Side-chain substitutions in a nanobody against a DUF1653 domain-containing protein

The target is a DUF1653 domain-containing protein from the bacterial candidate phyla, and the sequence used may be one domain of it.

Target sequence: MSMKLGKYQHYKGEFYEVIGIAKHSETLEELIVYRALYDSEEFGENALWVRPKQMFLENVTIDGKDVPRFKYVE

The site is made of strands and their adjoining loops. It mixes aromatic residues such as Phe15, Tyr38, Phe43 and Trp49 with charged ones such as Lys12, Glu14, Glu42 and Lys71. The binder is a 122-residue nanobody (VHH), numbered sequentially along its chain rather than by an antibody scheme.

Starting design: QVQLQESGGGLVQPGGSLRLSCSASGSTSGLRVMGWYRQALGKQRELVANINRGGNTYYIDSVKGRFTISRDNAKNMVYLQMNSLKPEDTAVYFCNAVVLVSPRIHDFDQYWGQGTQVTVSS

Co-folded model of the target and the binder:
């Protein structure tokens, strides 16, 4: 595991808790397991999410600047 | 559709304190994240701190331990308590709000206040 667990902020401003790194049982792809630190009508309280590790750690381009999709907070 | 009104700026001596306030009005049901940016003369606007409805916060390193952001969700207010102020904190401070427009497409808008001047000088 080469990334920190804990609180991250998405580039759109909301906060998430990374609680672990899982492997997809059939493909062996690493998936970041993270929980929303907010509630939403569509997905409920503190929804649990997964996404490929590469996508979690990549930069995105916003207004011509490369920024992390998620930045570590603590 | 969201109007932001800042207050609390002013002139203060090094080591002093100020408390900024920002009130959000209008279509506020989708308010997610509120915060403060600042722009010093000749510099780009930079994030200072922000906070979501649940009280999760982010601060830039240069203000950690000196500034505290908080919000009152019922009043749609966000506050920035600025302690141990330094001349390098001199800037126009802008309130910012991020509002969810449509949950189906995760469409967000940003709104900005007009800014309040903070000057730290002896």
């Amino acid at each position: 595991m080469s990334m920190k667990l804990g609180k991250y902020q998405h580039y759109k401003g909301e906060f998430y808790e990374v609680i672990g790194i899982a492997k997809h049982s059939e493909t062996l792809e690493e998936l970041i397991v993270y929980r929303a630190l907010y509630d939403s009508e569509e997905f409920g309280e503190n929804a649990l999410w997964v996404r490929p590790k590469q996508m979690f750690l990549e930069n995105v381009t916003i207004d011509g600047k490369d920024v992390p999709r998620f930045k570590y907070v603590e | 559709q969201v109007q932001l009104q800042e207050s609390g700026g002013g002139l203060v001596q090094p080591g002093g304190s100020l408390r900024l306030s920002c009130s959000a009005s209008g279509s506020t049901s989708g308010l997610r994240v509120m915060g403060w940016y600042r722009q010093a003369l000749g510099k780009q606007r930079e994030l200072v701190a922000n906070i979501n409805r649940g009280g999760n916060t982010y601060y830039i390193d240069s203000v950690k331990g000196r500034f505290t952001i908080s919000r009152d969700n019922a009043k749609n207010m966000v506050y920035l308590q600025m302690n141990s102020l330094k001349p390098e904190d001199t800037a126009v401070y802008f309130c910012n709000a991020v509002v969810l427009v449509s949950p189906r497409i995760h469409d967000f808008d940003q709104y900005w206040g007009q800014g309040t001047q903070v000057t730290v000088s002896s």

Every structure and binding outcome here is computed, not measured. Each variant is made from the best design so far and compared with it.

(1) The binder's tyrosine 58, in CDR2, changes to arginine, and its valine 98, in CDR3, to tyrosine. Tyr58 lies against the target's Phe15, Lys71 and Val73, while Val98 only grazes its Lys12. The variant is predicted to bind less tightly than the starting design, which is retained. Arg58 keeps those neighbors and hydrogen-bonds to the target's Gln9, and Tyr98 rests on its Lys12 and Gly13, but the binder's Asn56 loses a hydrogen bond to the target's Lys7. A positive charge near Lys71 may be unfavorable, though the two effects cannot be separated.

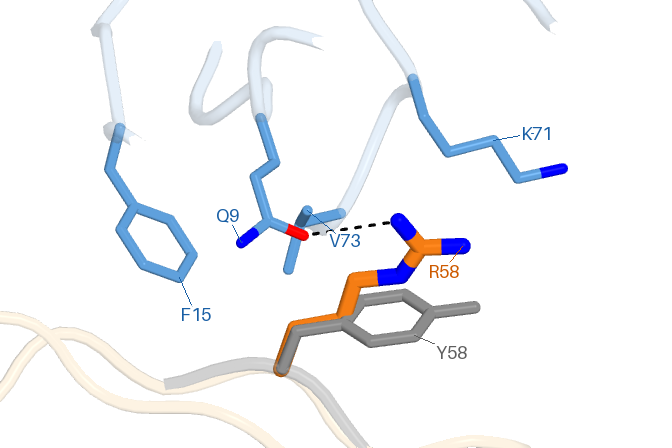
Tyrosine 58 to arginine, with the old side chain in gray, the new one in orange and the target's Gln9, Phe15, Lys71 and Val73 in blue. Here and below, any dashes link polar atoms that lie close in one sampled model; some don't hold up in repeat predictions, and the text doesn't count them.

(2) Arginine 32, in the binder's CDR1, changes to histidine. The arginine hydrogen-bonds to the backbone of the target's Asp39. Predictions make this a better binder than the starting design, and His32 is carried forward. The histidine hydrogen-bonds to the target's Glu14 and packs against Glu14 and Tyr38, while CDR3 gains contact with the target's Ser40 and Phe43. A compact polar ring seems to fit this surface better than a long, flexible chain.

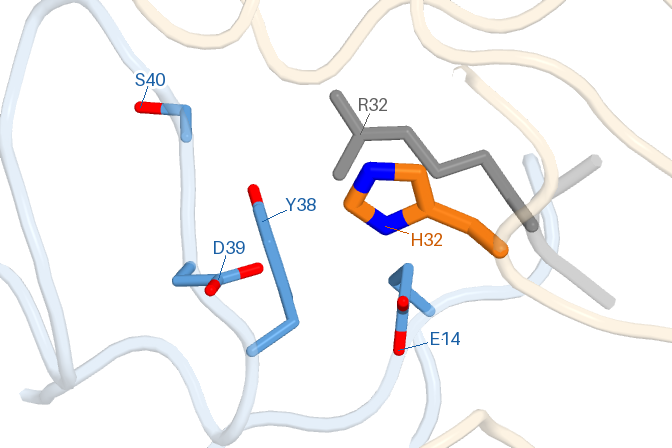
Arginine 32 to histidine, with the target's Glu14, Tyr38, Asp39 and Ser40.

(3) Leucine 100, a CDR3 residue resting on the target's Ser40, changes to phenylalanine. Of this variant and the best design so far, neither is predicted to be the better binder, so leucine stays. Phe100 finds no lasting contact, and the binder's His106 loses its packing on the target's Tyr34 and Trp49, while the binder's Val33 gains contact with the target's Gly13. Leucine's contact with Ser40 appears to count for little.

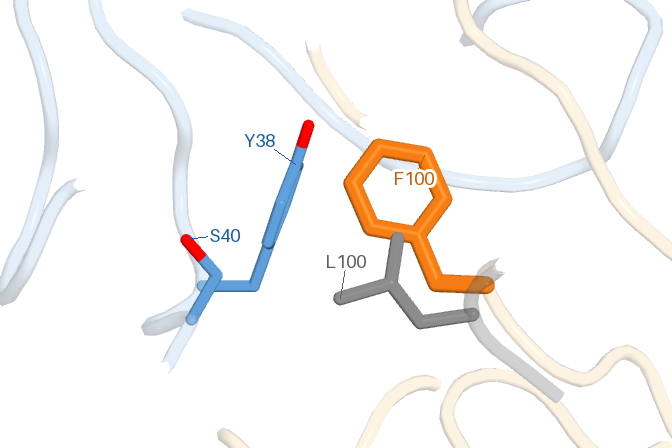
Leucine 100 to phenylalanine, with the target's Tyr38 and Ser40.

(4) In CDR2, asparagine 52 changes to arginine and asparagine 56 to threonine. Asn52 hydrogen-bonds to the target's Glu14 and Leu37 backbone and lies on its Phe15. Asn56 hydrogen-bonds to the target's Lys7 and packs against Lys7, Phe15 and Leu37. With both substitutions in place, the binder is expected to bind far worse, and both are dropped. No reliable bound structure emerges. Arginine may be too long, or threonine unable to replace an amide's hydrogen bonding, but neither is tested alone.

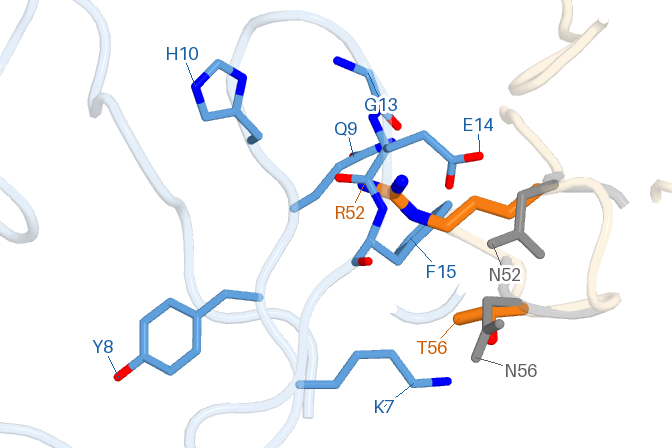
Asparagine 52 to arginine and asparagine 56 to threonine, laid onto the earlier design's pose, with the target's Lys7, Gln9, Glu14 and Phe15.

(5) Valine 98, at the edge of contact with the target's Lys12, changes to arginine. The modelled complex is less tight than that of the best design so far, and valine is kept. Arg98 only brushes the target's Tyr11 and Lys12. Elsewhere in CDR3, Asp107 gains contact with Lys12 and Arg104 leaves the target's Phe43. The arginine probably brings a like charge toward Lys12 without a compensating bond.

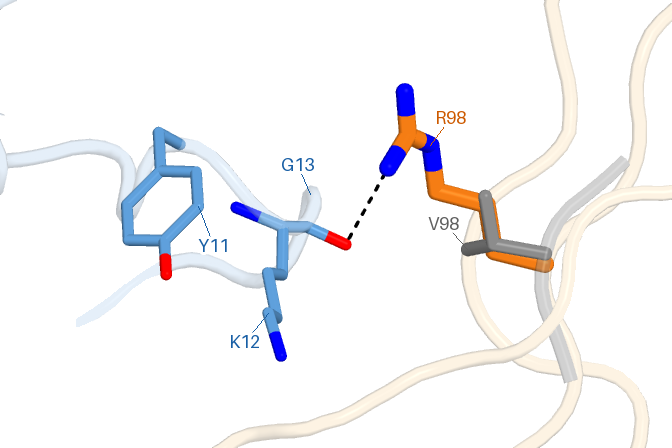
Valine 98 to arginine, with the target's Tyr11, Lys12 and Gly13.

(6) Valine 98 changes to arginine together with isoleucine 105 to proline, both in CDR3. Val98 grazes the target's Lys12, and Ile105 has no persistent contact. The pair yields a likely better binder, by prediction, and both substitutions are carried forward. Pro105 packs against the target's Phe43 and Trp49, and Arg98 now lies along Lys12 and hydrogen-bonds to its backbone. The binder's Leu100 and Pro103 give up their contacts with the target's Ser40, and Pro103 also leaves Phe43. Since arginine alone is unfavorable, proline probably makes the difference by reshaping the loop, though it may need the arginine.

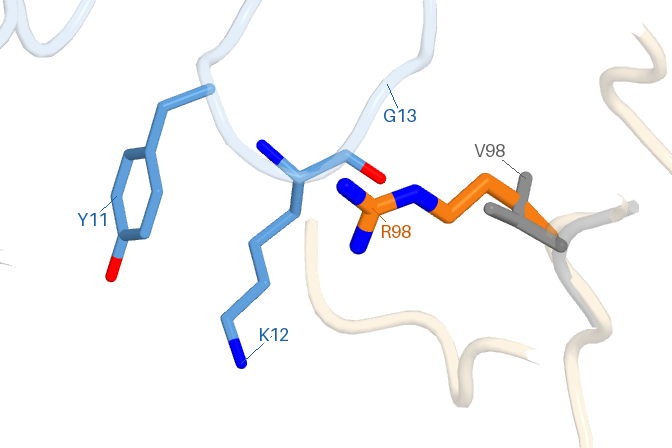
Valine 98 to arginine in the variant that also carries Pro105, with the target's Tyr11, Lys12 and Gly13.

(7) Valine 33, a CDR1 residue lying against the target's Glu14, changes to arginine. Of the two designs, the best design so far is predicted to be much the better binder, and it is retained. The variant cannot be placed on the target with confidence. Although arginine could in principle pair with Glu14, there is probably too little room for it.

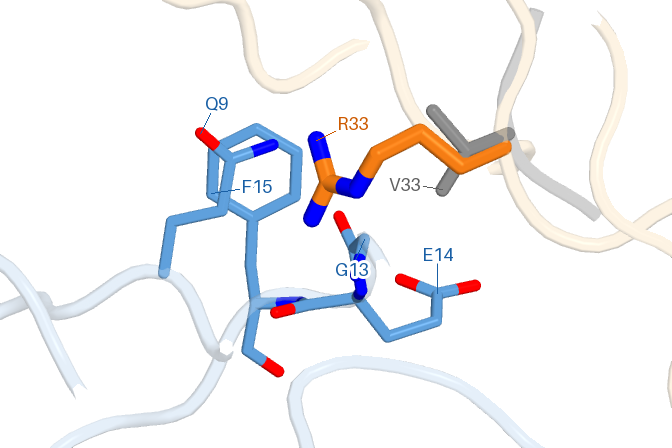
Valine 33 to arginine, laid onto the earlier design's pose, with the target's Gln9, Gly13, Glu14 and Phe15.

(8) Proline 103, which sits in CDR3 against the target's Glu42, changes to lysine. With this substitution the binder is expected to bind better, and Lys103 is carried forward. It forms a backbone hydrogen bond with Glu42, and the binder's Val33 regains contact with the target's Gly13. Unlike proline, lysine has a backbone NH to donate, and its charge may also suit this acidic loop.

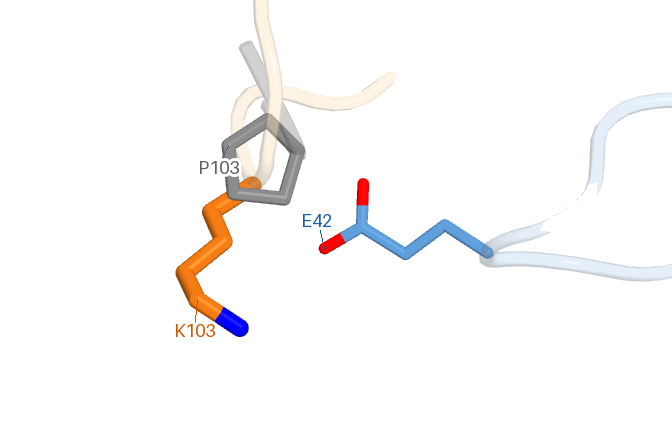
Proline 103 to lysine, with the target's Glu42.

(9) The binder's proline 105, packed against the target's Phe43 and Trp49, changes to threonine. The variant is predicted to bind far less tightly than the best design so far, and proline stays. Thr105 touches the same aromatic residues, so the contacts do not explain the loss. Proline's restraint on the backbone may be what is missing.

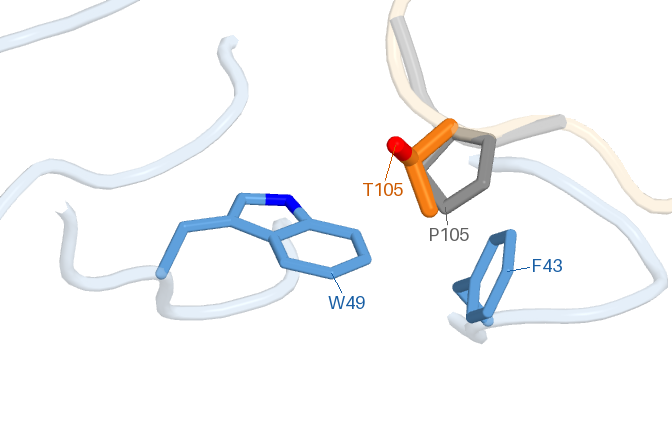
Proline 105 to threonine, with the target's Phe43 and Trp49.

(10) Tyrosine 58, lying on the target's Phe15, Lys71 and Val73, changes to lysine. The computed result is a much poorer binder, and the substitution is dropped. Lys58 touches the target's Gln9 and Phe15, loses Val73 and brings its charge close to Lys71. Repulsion probably compounds the loss of the aromatic ring.

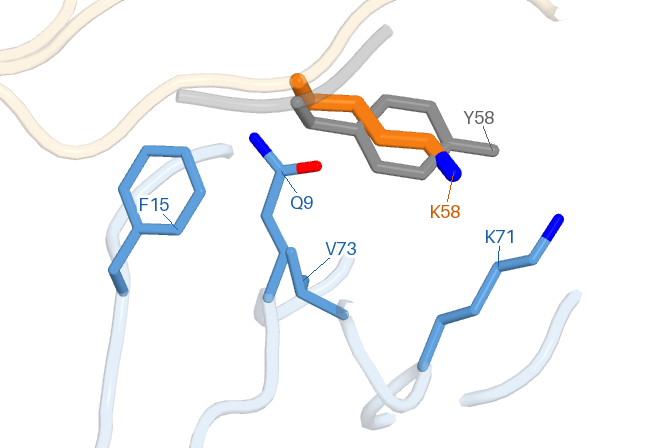
Tyrosine 58 to lysine, with the target's Gln9, Phe15, Lys71 and Val73.

(11) Proline 105, against the target's Phe43 and Trp49, changes back to isoleucine. Between this variant and the best design so far, the predictions favor the latter by a wide margin, so proline is kept. Ile105 contacts the same rings, but the binder's Lys103 loses its backbone hydrogen bond to the target's Glu42. Since polar and hydrophobic replacements both fare badly, proline's effect on loop shape is the likelier explanation.

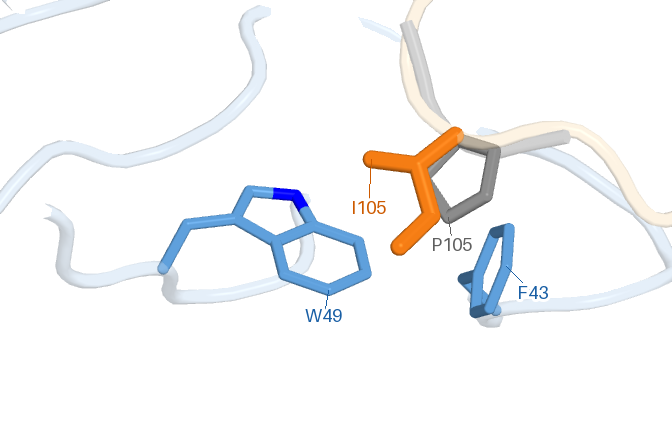
Proline 105 to isoleucine, with the target's Phe43 and Trp49.

(12) Tyrosine 58 changes to glutamine and lysine 103 to tyrosine. Tyr58 covers the target's Phe15, Lys71 and Val73, and Lys103 bonds through its backbone to the target's Glu42. With these in place, the binder is expected to bind worse, and neither is kept. Gln58 retains only Phe15, and Tyr103 rests on Glu42 without the hydrogen bond. Either loss could be responsible.

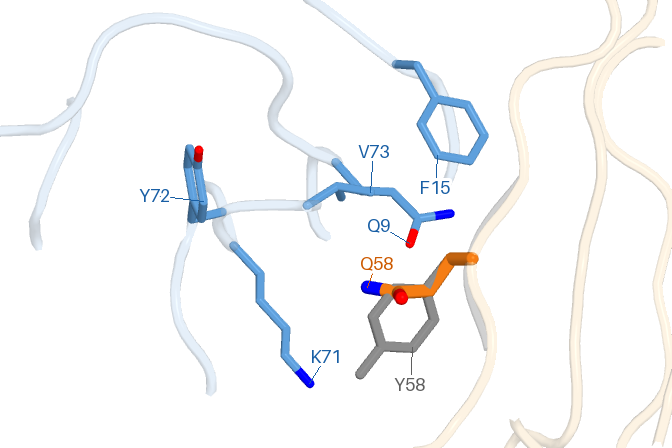
Tyrosine 58 to glutamine, with the target's Gln9, Phe15, Lys71, Tyr72 and Val73.

(13) Asparagine 50, a CDR2 residue that hydrogen-bonds to the target's Gln9, changes to glycine. The modelled complex is far less tight than that of the best design so far, and asparagine stays. Gly50 makes only glancing contact with the target's Phe15, which the binder's Val33 now touches. Removing the side chain eliminates the bond to Gln9 and may leave a gap or loosen the backbone.

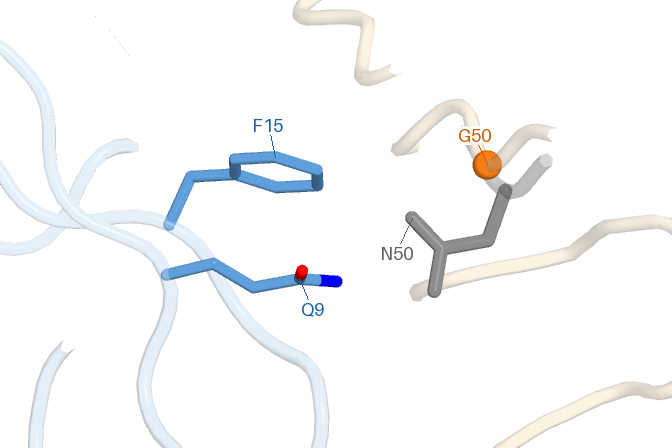
Asparagine 50 to glycine, with the target's Gln9 and Phe15.

(14) Leucine 100, now only brushing the target's Ser40, changes to lysine. The prediction is a better binder than the best design so far, and Lys100 is carried forward. It makes only marginal contact with the target's Glu42, while the binder's Lys103 loses its hydrogen bond there and its Val33 leaves the target's Gly13. These contacts do not account for the gain. Longer-range attraction to the acidic loop is plausible, and would fit the lack of benefit from phenylalanine.

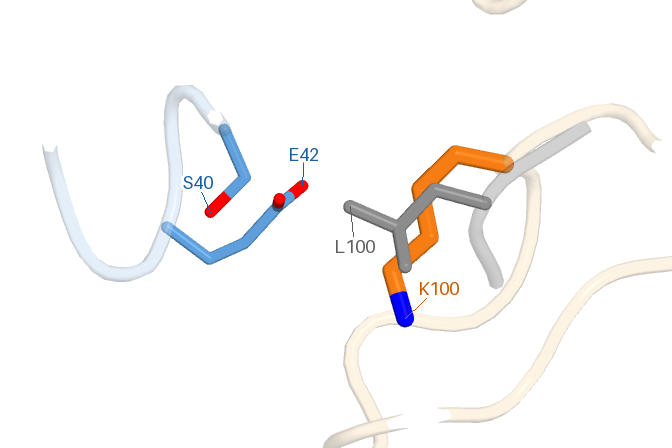
Leucine 100 to lysine, with the target's Ser40 and Glu42.

(15) Threonine 57, in CDR2, changes to arginine, and aspartate 107, in CDR3, to valine. Thr57 skims the target's Phe15 and Val73, and Asp107 forms a salt bridge with its Lys12. Of the two designs, the best design so far is predicted to bind far better, and it is retained. Arg57 remains peripheral, and Val107 holds no stable contact. The lost salt bridge is the likelier cause, although neither substitution is tested alone.

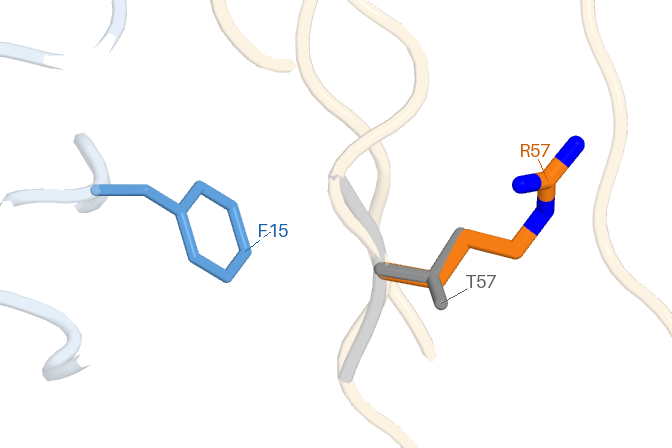
Threonine 57 to arginine, with the target's Phe15.

(16) Tyrosine 58, on the target's Phe15, Lys71 and Val73, changes to isoleucine. With isoleucine in place, the binder is expected to bind worse, and tyrosine stays. Ile58 keeps the same neighbors, but the binder's Asn50 loses its hydrogen bond to the target's Gln9. Hydrophobicity alone seems insufficient, and the flat ring may also help position Asn50.

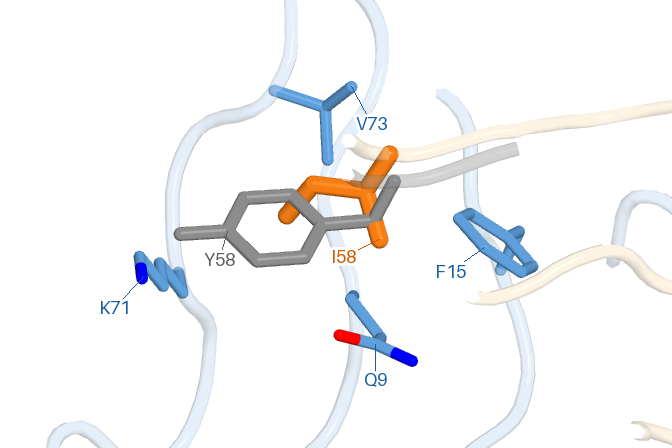
Tyrosine 58 to isoleucine, with the target's Gln9, Phe15, Lys71 and Val73.

(17) The binder's valine 33, against the target's Glu14, changes to leucine. The variant is predicted to bind far less tightly than the best design so far and is dropped. As with arginine, no dependable bound structure is obtained. That even this modest enlargement is so costly suggests a tight constraint on size or shape.

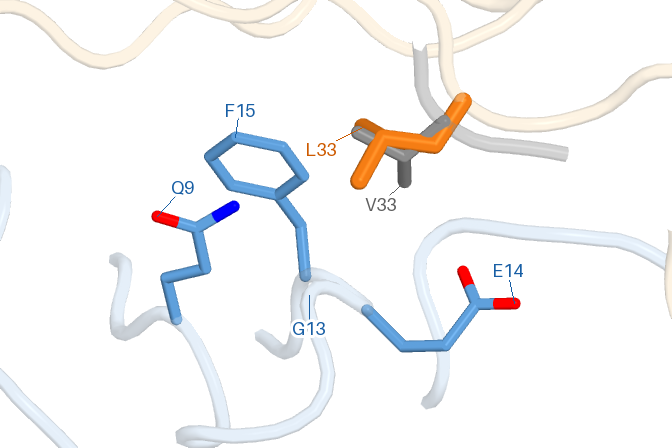
Valine 33 to leucine, laid onto the earlier design's pose, with the target's Gln9, Gly13, Glu14 and Phe15.

(18) Arginine 98, which lies along the target's Lys12, changes to tryptophan. The computed result is on par with the best design so far, and arginine is kept. Trp98 packs against the target's Lys12 and Gly13, and the binder's Val33 also reaches Gly13. With Pro105 present, this position appears not to require a positive charge.

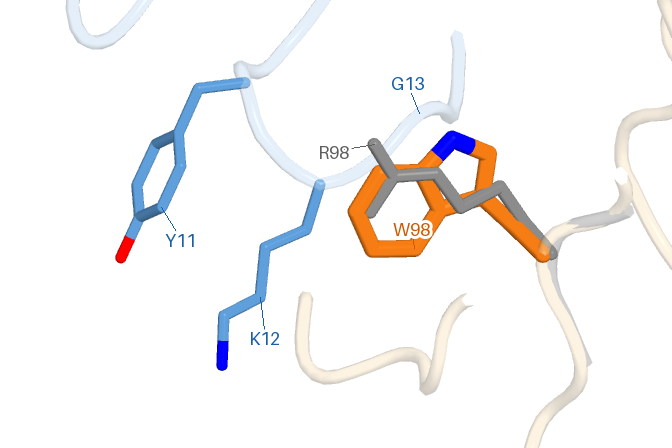
Arginine 98 to tryptophan, with the target's Tyr11, Lys12 and Gly13.

The best design overall is variant 14, which carries His32, Arg98, Lys100, Lys103 and Pro105. It is predicted to bind far better than the starting design, and its interface is modelled with confidence.

Final design: QVQLQESGGGLVQPGGSLRLSCSASGSTSGLHVMGWYRQALGKQRELVANINRGGNTYYIDSVKGRFTISRDNAKNMVYLQMNSLKPEDTAVYFCNARVKVSKRPHDFDQYWGQGTQVTVSS

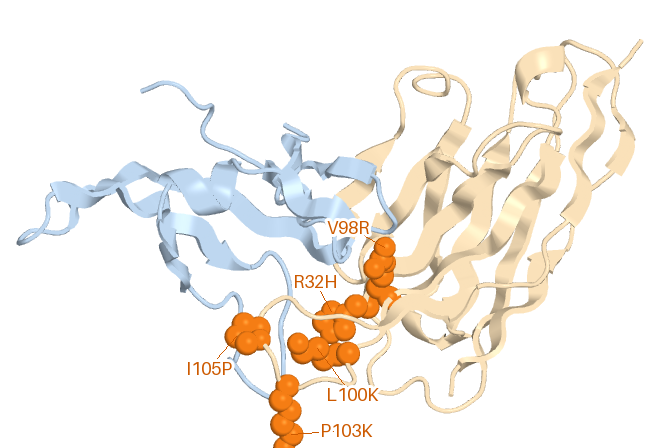
The whole final complex, with the target in pale blue, the binder in pale orange and the side chains that differ from the start as orange spheres.

Across the target's strands, the predictions favor compact side chains and an aromatic ring. In CDR1, these are histidine at 32, against the target's Glu14 and Tyr38, and a small valine at 33. In CDR2, they are asparagine at 50, bonding to the target's Gln9, and tyrosine at 58, covering its Phe15, Lys71 and Val73. The binder's Asn52 and Asn56 add hydrogen bonds, though they are tested only as a pair.

In CDR3, the predictions favor proline at 105 against the target's Phe43 and Trp49, lysines at 100 and 103 near its Glu42, and probably aspartate at 107 opposite its Lys12. Position 98 accepts arginine or tryptophan once Pro105 is present. The binder's His106 nestles among the target's His10, Tyr16, Tyr34, Trp49 and Phe70, its Phe108 rests on the target's Glu14 and Tyr38, and its framework Gln44 bonds to the target's Lys65, but none of these binder residues is varied.

The predictions argue against enlarging residue 33, removing the side chain at 50, replacing Pro105, and exchanging Tyr58, particularly for a lysine beside the target's Lys71.